How does a binder grip a surface where greasy and charged groups lie side by side? The target is the integrase catalytic domain of Escherichia coli transposase InsF, from insertion sequence IS3D. Its largely helical site mixes aromatic rings, which are favorable to bury, with carboxylates and arginines, which are costly to strip of water unless they find a partner.

The target sequence: YASGPNQKWAGDITYLRTDEGWLYLAVVIDLWSRAVIGWSMSPRMTAQLACDALQMALWRRKRPRNVIVHTDRGGQYCSADYQAQLKRHNLRGSMSAKGCCYDNACVESFFHSLKVECIHGEHFISREIMRATVFNYIECDYNRWRRHSWCGGLSPEQFENKNL

The starting nanobody: EVQLVESGGGLVQPGGSLTLSCAASGFTVSNGVLAWYRQAPGKKRELVAGISADGFTLYMDSVKGRFTISRDNAKNSVYLQMNSLRAEDTAVYYCATTVRRRGRPVIVWGQGTLVTVSS

The predicted pose of the binder on its target:
Amino acid sequence: YASGPNQKWAGDITYLRTDEGWLYLAVVIDLWSRAVIGWSMSPRMTAQLACDALQMALWRRKRPRNVIVHTDRGGQYCSADYQAQLKRHNLRGSMSAKGCCYDNACVESFFHSLKVECIHGEHFISREIMRATVFNYIECDYNRWRRHSWCGGLSPEQFENKNL
Amino acid sequence: EVQLVESGGGLVQPGGSLTLSCAASGFTVSNGVLAWYRQAPGKKRELVAGISADGFTLYMDSVKGRFTISRDNAKNSVYLQMNSLRAEDTAVYYCATTVRRRGRPVIVWGQGTLVTVSS
């Protein structure tokens, strides 16, 4: 239960199909507002993908301390590099058991929305086109314009502005 | 009405530099997402660089380290500094933003500025 910003973040990774192959997307979401505050894309599913998304979240939130960062038990999140980044920035990792994904539900909801609203039914020839599509969806549609019932009908950006 | 006006295109030798400008009217650049796209002859328009409302920047791999997107809030303008230009950078460059019309996101484009990189 997050009562304000930068108390609990959740991270997860998904994959997006293109004619050039897979593009992996890692995101970090603030569980208070459901804003996507960090993201990274790469043709390889590596620890660096997860680290880059976390680094963006840290930059955008001005390096908050003592944030709980929840993930699954995926290899990227268990990596030494990712764990060292958590320690270096005074963040606390939390991992769900397999098959018990309660804390990841909002990241899974975001991925579902991206795939249904933006990706499904479209043809993506290259990873660059997919990167542009994801960039516009996260930054222009989801965070600024997409309304959510748990935000009282506000977008994540509007919710944060009203409650801060 | 939202309008975007690009300038600064021209002919440049390989290895040279250009600065593209995008002057915005009808909205405040610090409140939106702005991007530069380019379209080479016979190719689809592709994203080159973007800047979010909070100042986060994104670059396509082919231009990382050579191009820099920036924003001047006092002039309500966005810039693309292009260094170490190559022949493959030849294209019409467009400034773009996304606005919401009748609940749907719509991309607003500028008229474009031509960049030609040749000896």
């Amino acid at each position: 239960y997050a009562s304000g910003p930068n108390q609990k973040w959740a991270g997860d990774i998904t994959y997006l199909r293109t004619d050039e192959g897979w593009l992996y997307l890692a995101v970090v979401i603030d569980l208070w507002s459901r804003a996507v505050i960090g993201w990274s894309m790469s043709p390889r599913m590596t620890a660096q993908l997860a680290c880059d998304a976390l680094q963006m979240a840290l930059w955008r939130r001005k390096r908050p301390r003592n944030v709980i960062v929840h993930t699954d038990r995926g290899g990227q999140y268990c990596s030494a590099d990712y764990q060292a980044q958590l320690k270096r920035h005074n963040l606390r990792g939390s991992m769900s058991a397999k098959g018990c994904c309660y804390d990841n539900a909002c990241v899974e909801s975001f991925f579902h929305s991206l795939k249904v609203e933006c990706i499904h039914g479209e043809h993506f020839i290259s990873r660059e086109i997919m990167r542009a599509t994801v960039f516009n969806y996260i930054e222009c549609d989801y965070n600024r314009w997409r309304r959510h019932s748990w935000c009282g009908g506000l977008s994540p950006e509007q919710f944060e502005n009203k409650n801060l | 009405e939202v309008q975007l006006v690009e300038s600064g295109g021209g002919l440049v030798q390989p290895g040279g530099s250009l600065t593209l400008s995008c002057a915005a009217s009808g909205f405040t650049v610090s409140n939106g997402v702005l991007a530069w796209y380019r379209q080479a002859p016979g190719k689809k328009r592709e994203l080159v660089a973007g800047i979010s409302a909070d100042g986060f920047t994104l670059y396509m791999d082919s231009v990382k380290g050579r191009f820099t997107i920036s924003r001047d809030n006092a002039k309500n303008s966005v810039y693309l500094q292009m260094n170490s230009l190559r022949a493959e950078d030849t294209a019409v460059y467009y400034c773009a933003t996304t606005v919401r019309r009748r609940g749907r996101p719509v991309i607003v484009w500028g008229q474009g500025t031509l960049v030609t990189v040749s000896s």

Every structure and outcome here is a computed prediction, not a laboratory measurement. Numbering runs sequentially along each chain, without an antibody scheme. Each variant is compared with its parent, the best design so far.

At the start, binder Phe56 and Leu58 in CDR2 cover target Trp39, Met56, Trp59 and Phe135. Binder Asp54 forms a salt bridge with target Arg60, and binder Arg100 in CDR3 forms one with target Asp141.

Does p.Asn31Trp/p.Asp54Met/p.Phe56Trp/p.Arg100Leu render the binder less effective? Yes, it is predicted to be far less effective. No reliable pose emerges. Both salt-bridging side chains are gone, which may leave target charges unpartnered, but the bulk of the new tryptophans could also be responsible. The starting design remains the parent.

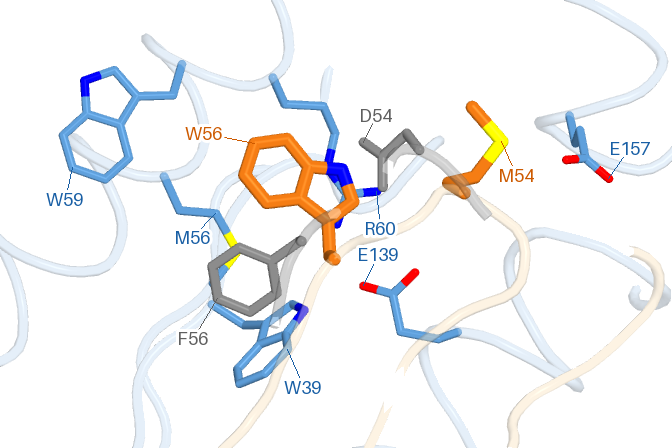
Changes p.Phe56Trp/p.Asp54Met, with old side chains gray, new ones orange, and target residues, including Trp39, Trp59 and Arg60, blue. These views use one predicted model apiece and draw its polar contacts as dashes; a bond that most other predictions lack is treated as absent in the text.

Does p.Val33Ala/p.Ser52Met/p.Arg102Ser/p.Ile107Ala make a weaker binder? No, predicted binding is about the same. Binder Met52 settles against target Phe135 and Glu139, while Ala33 in CDR1 gives up most of valine's packing there, so gain and loss may cancel. Binder positions 102 and 107 make no lasting contact before or after. The parent stays.

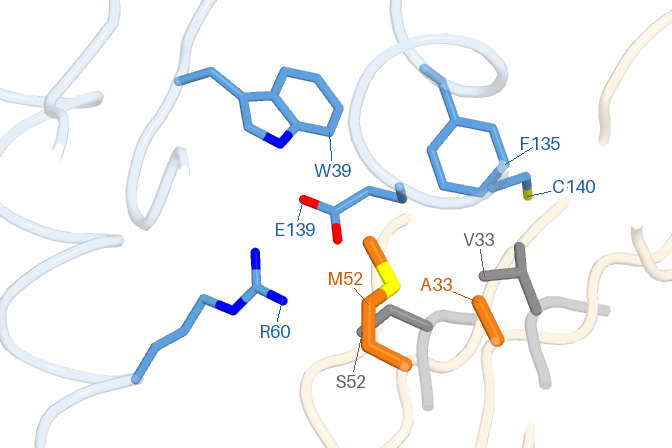
Changes p.Val33Ala/p.Ser52Met beside target Phe135, Glu139 and Cys140.

Does p.Gly32Ser/p.Ser52Leu/p.Thr98Ser help or harm? It helps predicted binding greatly. Binder Ser52 only grazes the target, whereas leucine lies against target Phe135 and Glu139. Binder positions 32 and 98 keep similar contacts, and binder Ala35, Lys44 and Pro105 gain packing. Better filling at position 52 is a plausible cause, though no change is isolated. This variant becomes the parent.

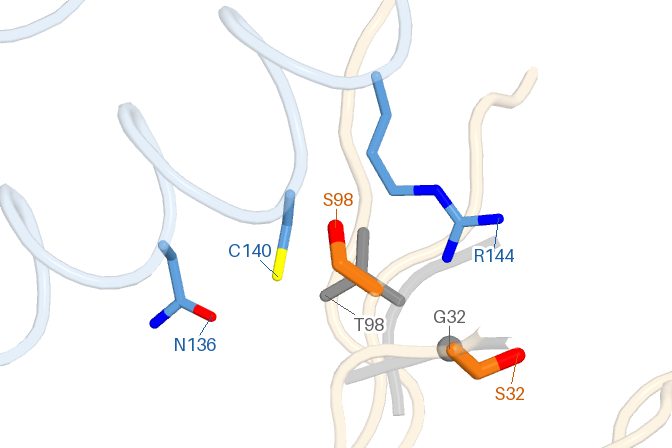
Changes p.Thr98Ser/p.Gly32Ser with target Asn136, Cys140 and Arg144.

Is the binder less effective with p.Asn31Arg/p.Val33Gly/p.Leu52Met/p.Ile107Phe? No, it is modelled as slightly more effective. The pose shifts, and binder Gly33 trades side-chain packing for a main-chain hydrogen bond to the backbone of target Glu139. Binder Met52 keeps leucine's partners and also reaches target Trp39, Met56 and Arg60, while Phe107 in CDR3 spreads over target Ala132, Thr133 and Asn136. Lost hydrogen bonds, from binder position 31 to target Arg144 and from binder Tyr37 to target Asn136, may offset some of the gain. All four changes carry forward.

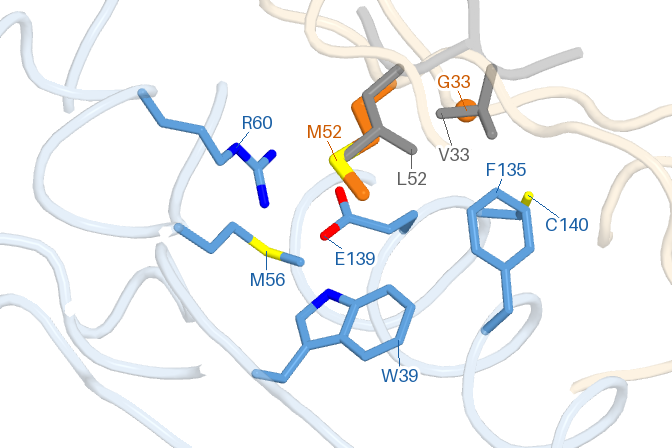
Changes p.Leu52Met/p.Val33Gly with target Trp39, Met56, Phe135 and Glu139.

Does p.Leu58Ile make this a weaker binder? No, a slightly stronger one, by prediction. Both isomers rest on target Trp39 and Phe135, so the contacts do not explain the difference. Isoleucine joins the parent.

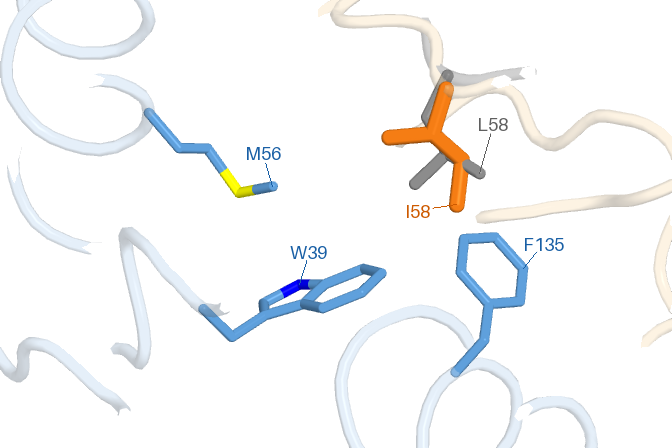
Change p.Leu58Ile beside target Trp39, Met56 and Phe135.

Is p.Ala35Val/p.Arg104Tyr/p.Phe107His a help or a harm? A large harm to predicted binding. In a shifted pose, binder Val35 loses alanine's contact with target Phe135, and binder His107 leaves the patch that phenylalanine covers. Binder Arg104 hydrogen-bonds to the backbone of target Val116 and Glu117, but tyrosine finds no steady partner. Any of these losses could matter, and the parent is kept.

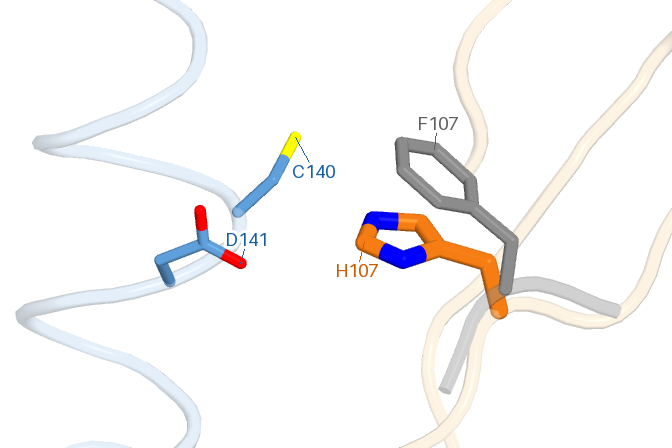
Change p.Phe107His, parent superposed on variant, with target Cys140 and Asp141.

Does p.Phe27Tyr/p.Leu34Trp/p.Phe56Ile render the binder less effective? Yes, far less, the computation says. It yields no trustworthy pose. In the parent, binder Phe27 leans on target Arg144, and binder Phe56 on target Met56, Trp59 and Arg60. Binder Leu34 hardly meets the target, so tryptophan there might disturb the nanobody's own core. The causes cannot be separated, and nothing is kept.

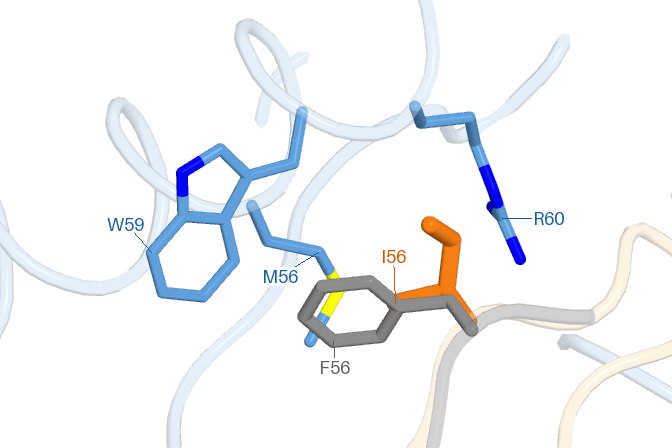
Change p.Phe56Ile with target Met56, Trp59 and Arg60.

Does p.Leu34Lys/p.Met52Trp/p.Arg104Tyr weaken binding? Yes, it is expected to be far weaker. The complex cannot be placed with confidence. Binder Met52 and Arg104, both well connected, are replaced, and lysine may bury a charge within the nanobody. The parent stands.

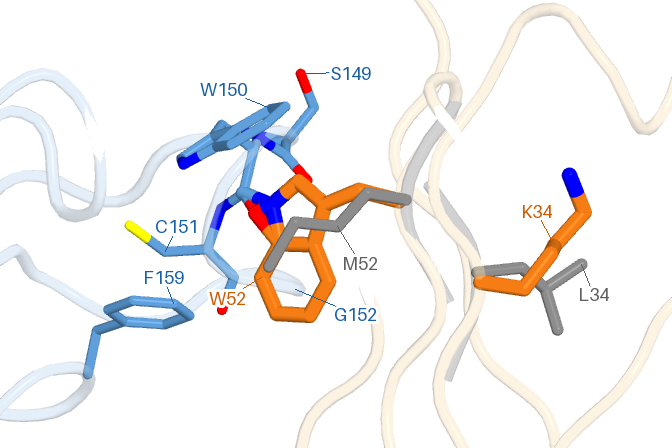
Changes p.Met52Trp/p.Leu34Lys, parent superposed, with target Trp150, Cys151 and Phe159.

Does p.Met52Trp alone help or harm? It harms predicted binding severely. This change suffices to leave the pose uncertain. Flexible methionine fits among target Trp39, Met56, Arg60, Phe135 and Glu139, where a rigid indole probably cannot. Methionine stays.

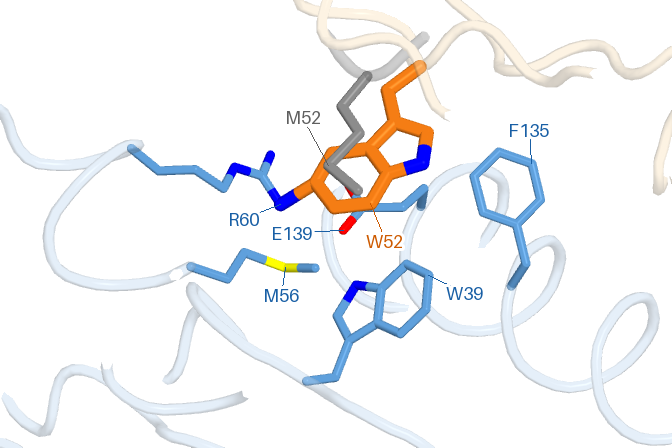
Change p.Met52Trp with target Trp39, Arg60 and Phe135.

Does p.Thr97Glu leave the binder less effective? Yes, far less in the prediction. This CDR3 threonine only brushes target Asn136 and Cys140, whereas glutamate forms a salt bridge with target Arg144. But the pose moves, costing the binder its Gly33 backbone bond and the packing of Ser32 and Ala35. The ion pair apparently cannot repay that, and the change is dropped.

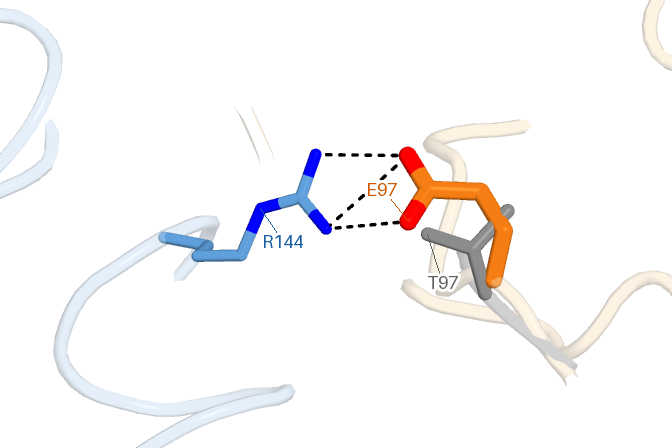
Change p.Thr97Glu, parent superposed, with target Arg144.

Does p.Ala35Leu/p.Asp54Tyr/p.Phe107Thr make a weaker binder? Yes, a far weaker one is predicted. There is no dependable pose to inspect. Leucine may crowd target Phe135, tyrosine cannot form aspartate's salt bridge with target Arg60, and threonine offers less surface than phenylalanine. None is carried forward.

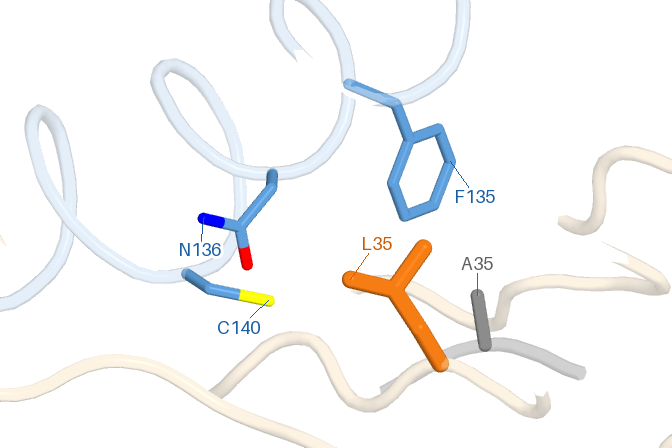
Change p.Ala35Leu with target Phe135, Asn136 and Cys140.

Which does p.Ser32Phe do, help or harm? It harms modelled binding. The CDR1 ring keeps serine's contact with target Arg144 and adds target Trp145. However, binder Arg31 now sits near the like charge of target Arg144, and binder Arg104 and Pro105 lose contacts along target Val116 to Cys118. These costs seem to outweigh the added packing, and serine stays.

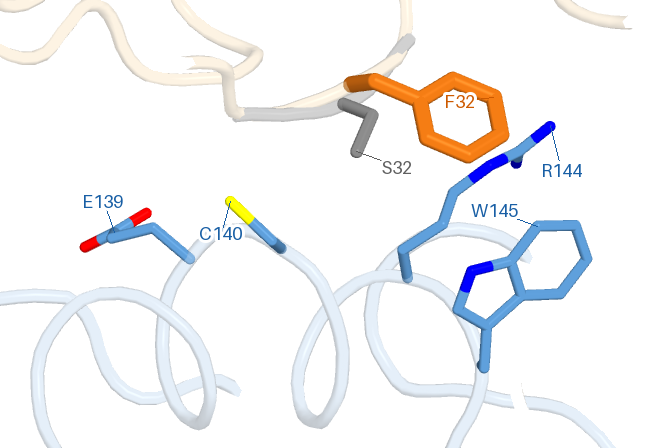
Change p.Ser32Phe beside target Arg144 and Trp145.

Is the binder less effective after p.Ser32Tyr/p.Gly33Trp/p.Ser98Glu/p.Arg100Ile? Yes, by a wide predicted margin. No convincing pose is found. Tryptophan may block the close backbone approach to target Glu139. The variant also puts a carboxylate where serine touches target Asp141 and removes the arginine that bridges target Glu117 and Asp141, likely a poor match for this acidic patch. The parent is unchanged.

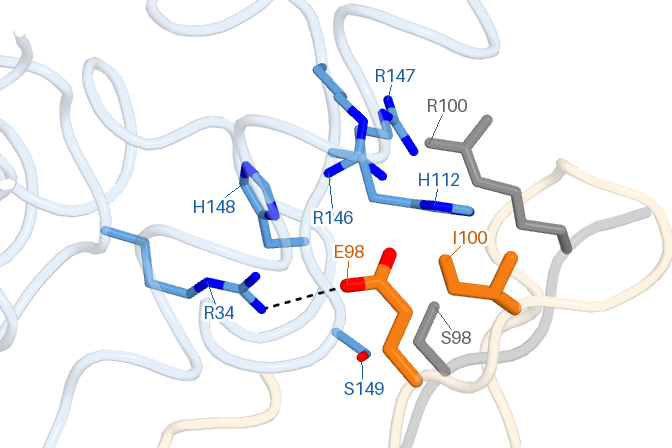
Changes p.Ser98Glu/p.Arg100Ile, parent superposed, with target Arg146, Arg147 and His148.

Does p.Ser98Tyr make binding weaker? Yes, far weaker as computed. The parent's CDR3 serine tucks against target Cys140 and Asp141, while tyrosine gives no settled pose, suggesting too little room for a ring. Serine is retained.

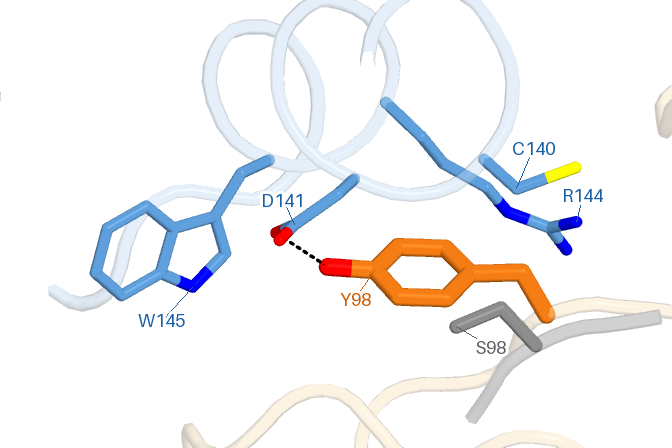
Change p.Ser98Tyr, parent superposed, with target Cys140, Asp141 and Trp145.

Does p.Ser32Tyr help or hurt? It hurts predicted binding. Tyrosine still lies on target Arg144 and adds a hydrogen bond to target Arg147, but binder Arg31 also comes near that positive charge. Binder Met52 loses target Met56, and binder Phe107 loses target Ala132. As with phenylalanine, a ring here seems to unsettle contacts elsewhere. The parent stays.

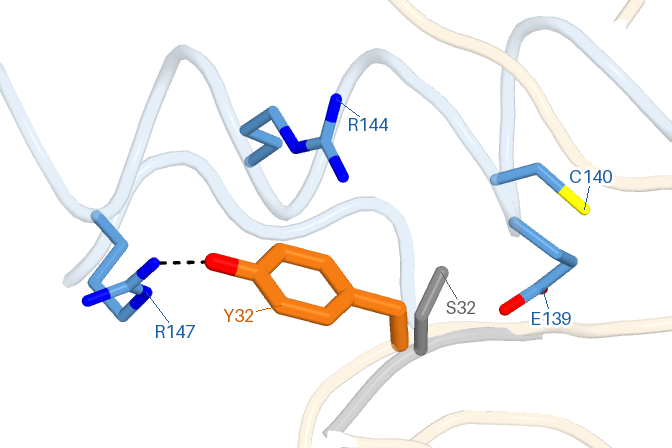
Change p.Ser32Tyr beside target Arg144 and Arg147.

Does p.Thr97Tyr render the binder less effective? Yes, it is predicted to be much less effective. Tyrosine reaches target Arg144, which threonine does not, but the pose shifts. Binder Gly33 loses its backbone bond and binder Met52 parts from target Trp39. Glutamate also displaces the pose, so size may matter more than charge here. Threonine remains.

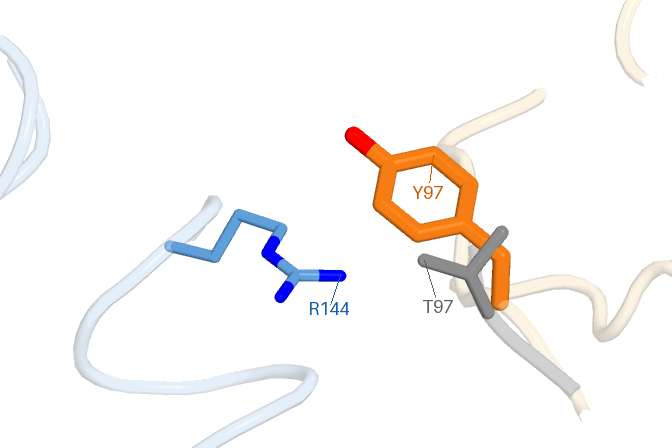
Change p.Thr97Tyr, parent superposed, with target Arg144.

Does p.Arg31Asn/p.Gly33Ala/p.Met52Leu/p.Phe107Leu make a weaker binder? Yes, far weaker in the model. In a shifted pose, binder position 31 loses its salt bridge to target Glu157, and binder position 33 its bond to target Glu139. Of their predecessors' partners, binder Leu52 retains only target Phe135 and Glu139, and binder Leu107 only target Asn136. No single loss can be blamed, and the variant is set aside.

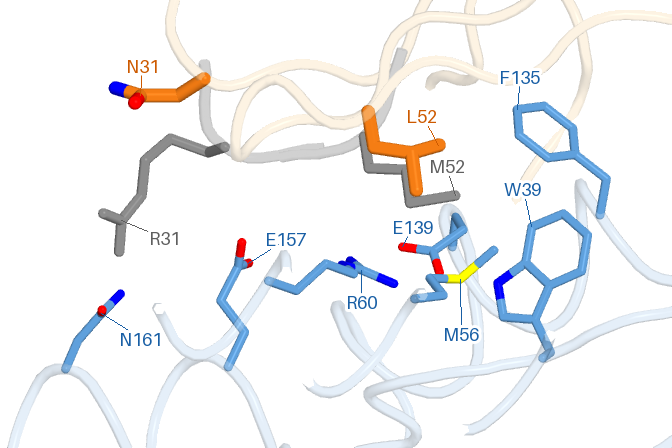
Changes p.Met52Leu/p.Arg31Asn with target Trp39, Phe135, Glu139 and Glu157.

The best design overall carries p.Asn31Arg/p.Gly32Ser/p.Val33Gly/p.Ser52Met/p.Leu58Ile/p.Thr98Ser/p.Ile107Phe and is predicted to bind far better than the start.

Its sequence: EVQLVESGGGLVQPGGSLTLSCAASGFTVSRSGLAWYRQAPGKKRELVAGIMADGFTIYMDSVKGRFTISRDNAKNSVYLQMNSLRAEDTAVYYCATSVRRRGRPVFVWGQGTLVTVSS

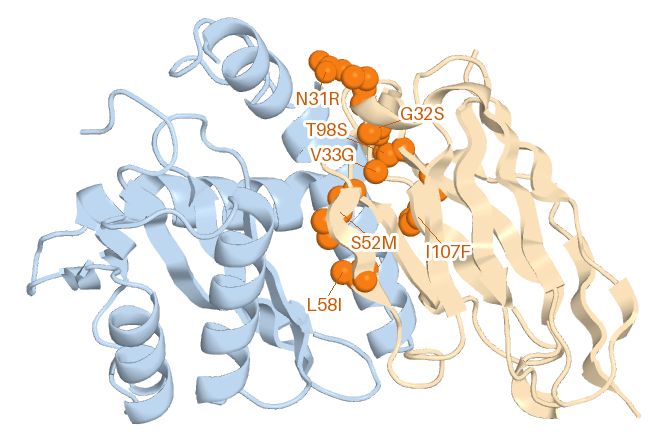
The whole final complex, target pale blue and binder pale orange, with side chains that differ from the start as orange spheres.

So what does this target want? The predictions favor a hydrophobic CDR2 over target Trp39, Met56, Trp59 and Phe135, with flexible Met52, aromatic Phe56 and branched Ile58 on the binder. They favor small binder residues, Ser32, Gly33, Ala35, Thr97 and Ser98, along the target helix from Phe135 to Arg144, with binder Phe107 covering target Ala132 to Asn136. Around this center, the favored design pairs charges: binder Arg31 with target Glu157, binder Asp54 with target Arg60, and binder Arg100 with target Glu117 and Asp141, while binder Arg104 holds the target backbone. Many of these preferences rest on grouped changes and remain tentative.

Single changes show most clearly what the predictions disfavor on the binder: tryptophan at 52, phenylalanine or tyrosine at 32, tyrosine at 98, and glutamate or tyrosine at 97. At this site, a new contact appears to be a poor bargain when it disturbs the close fit of the rest.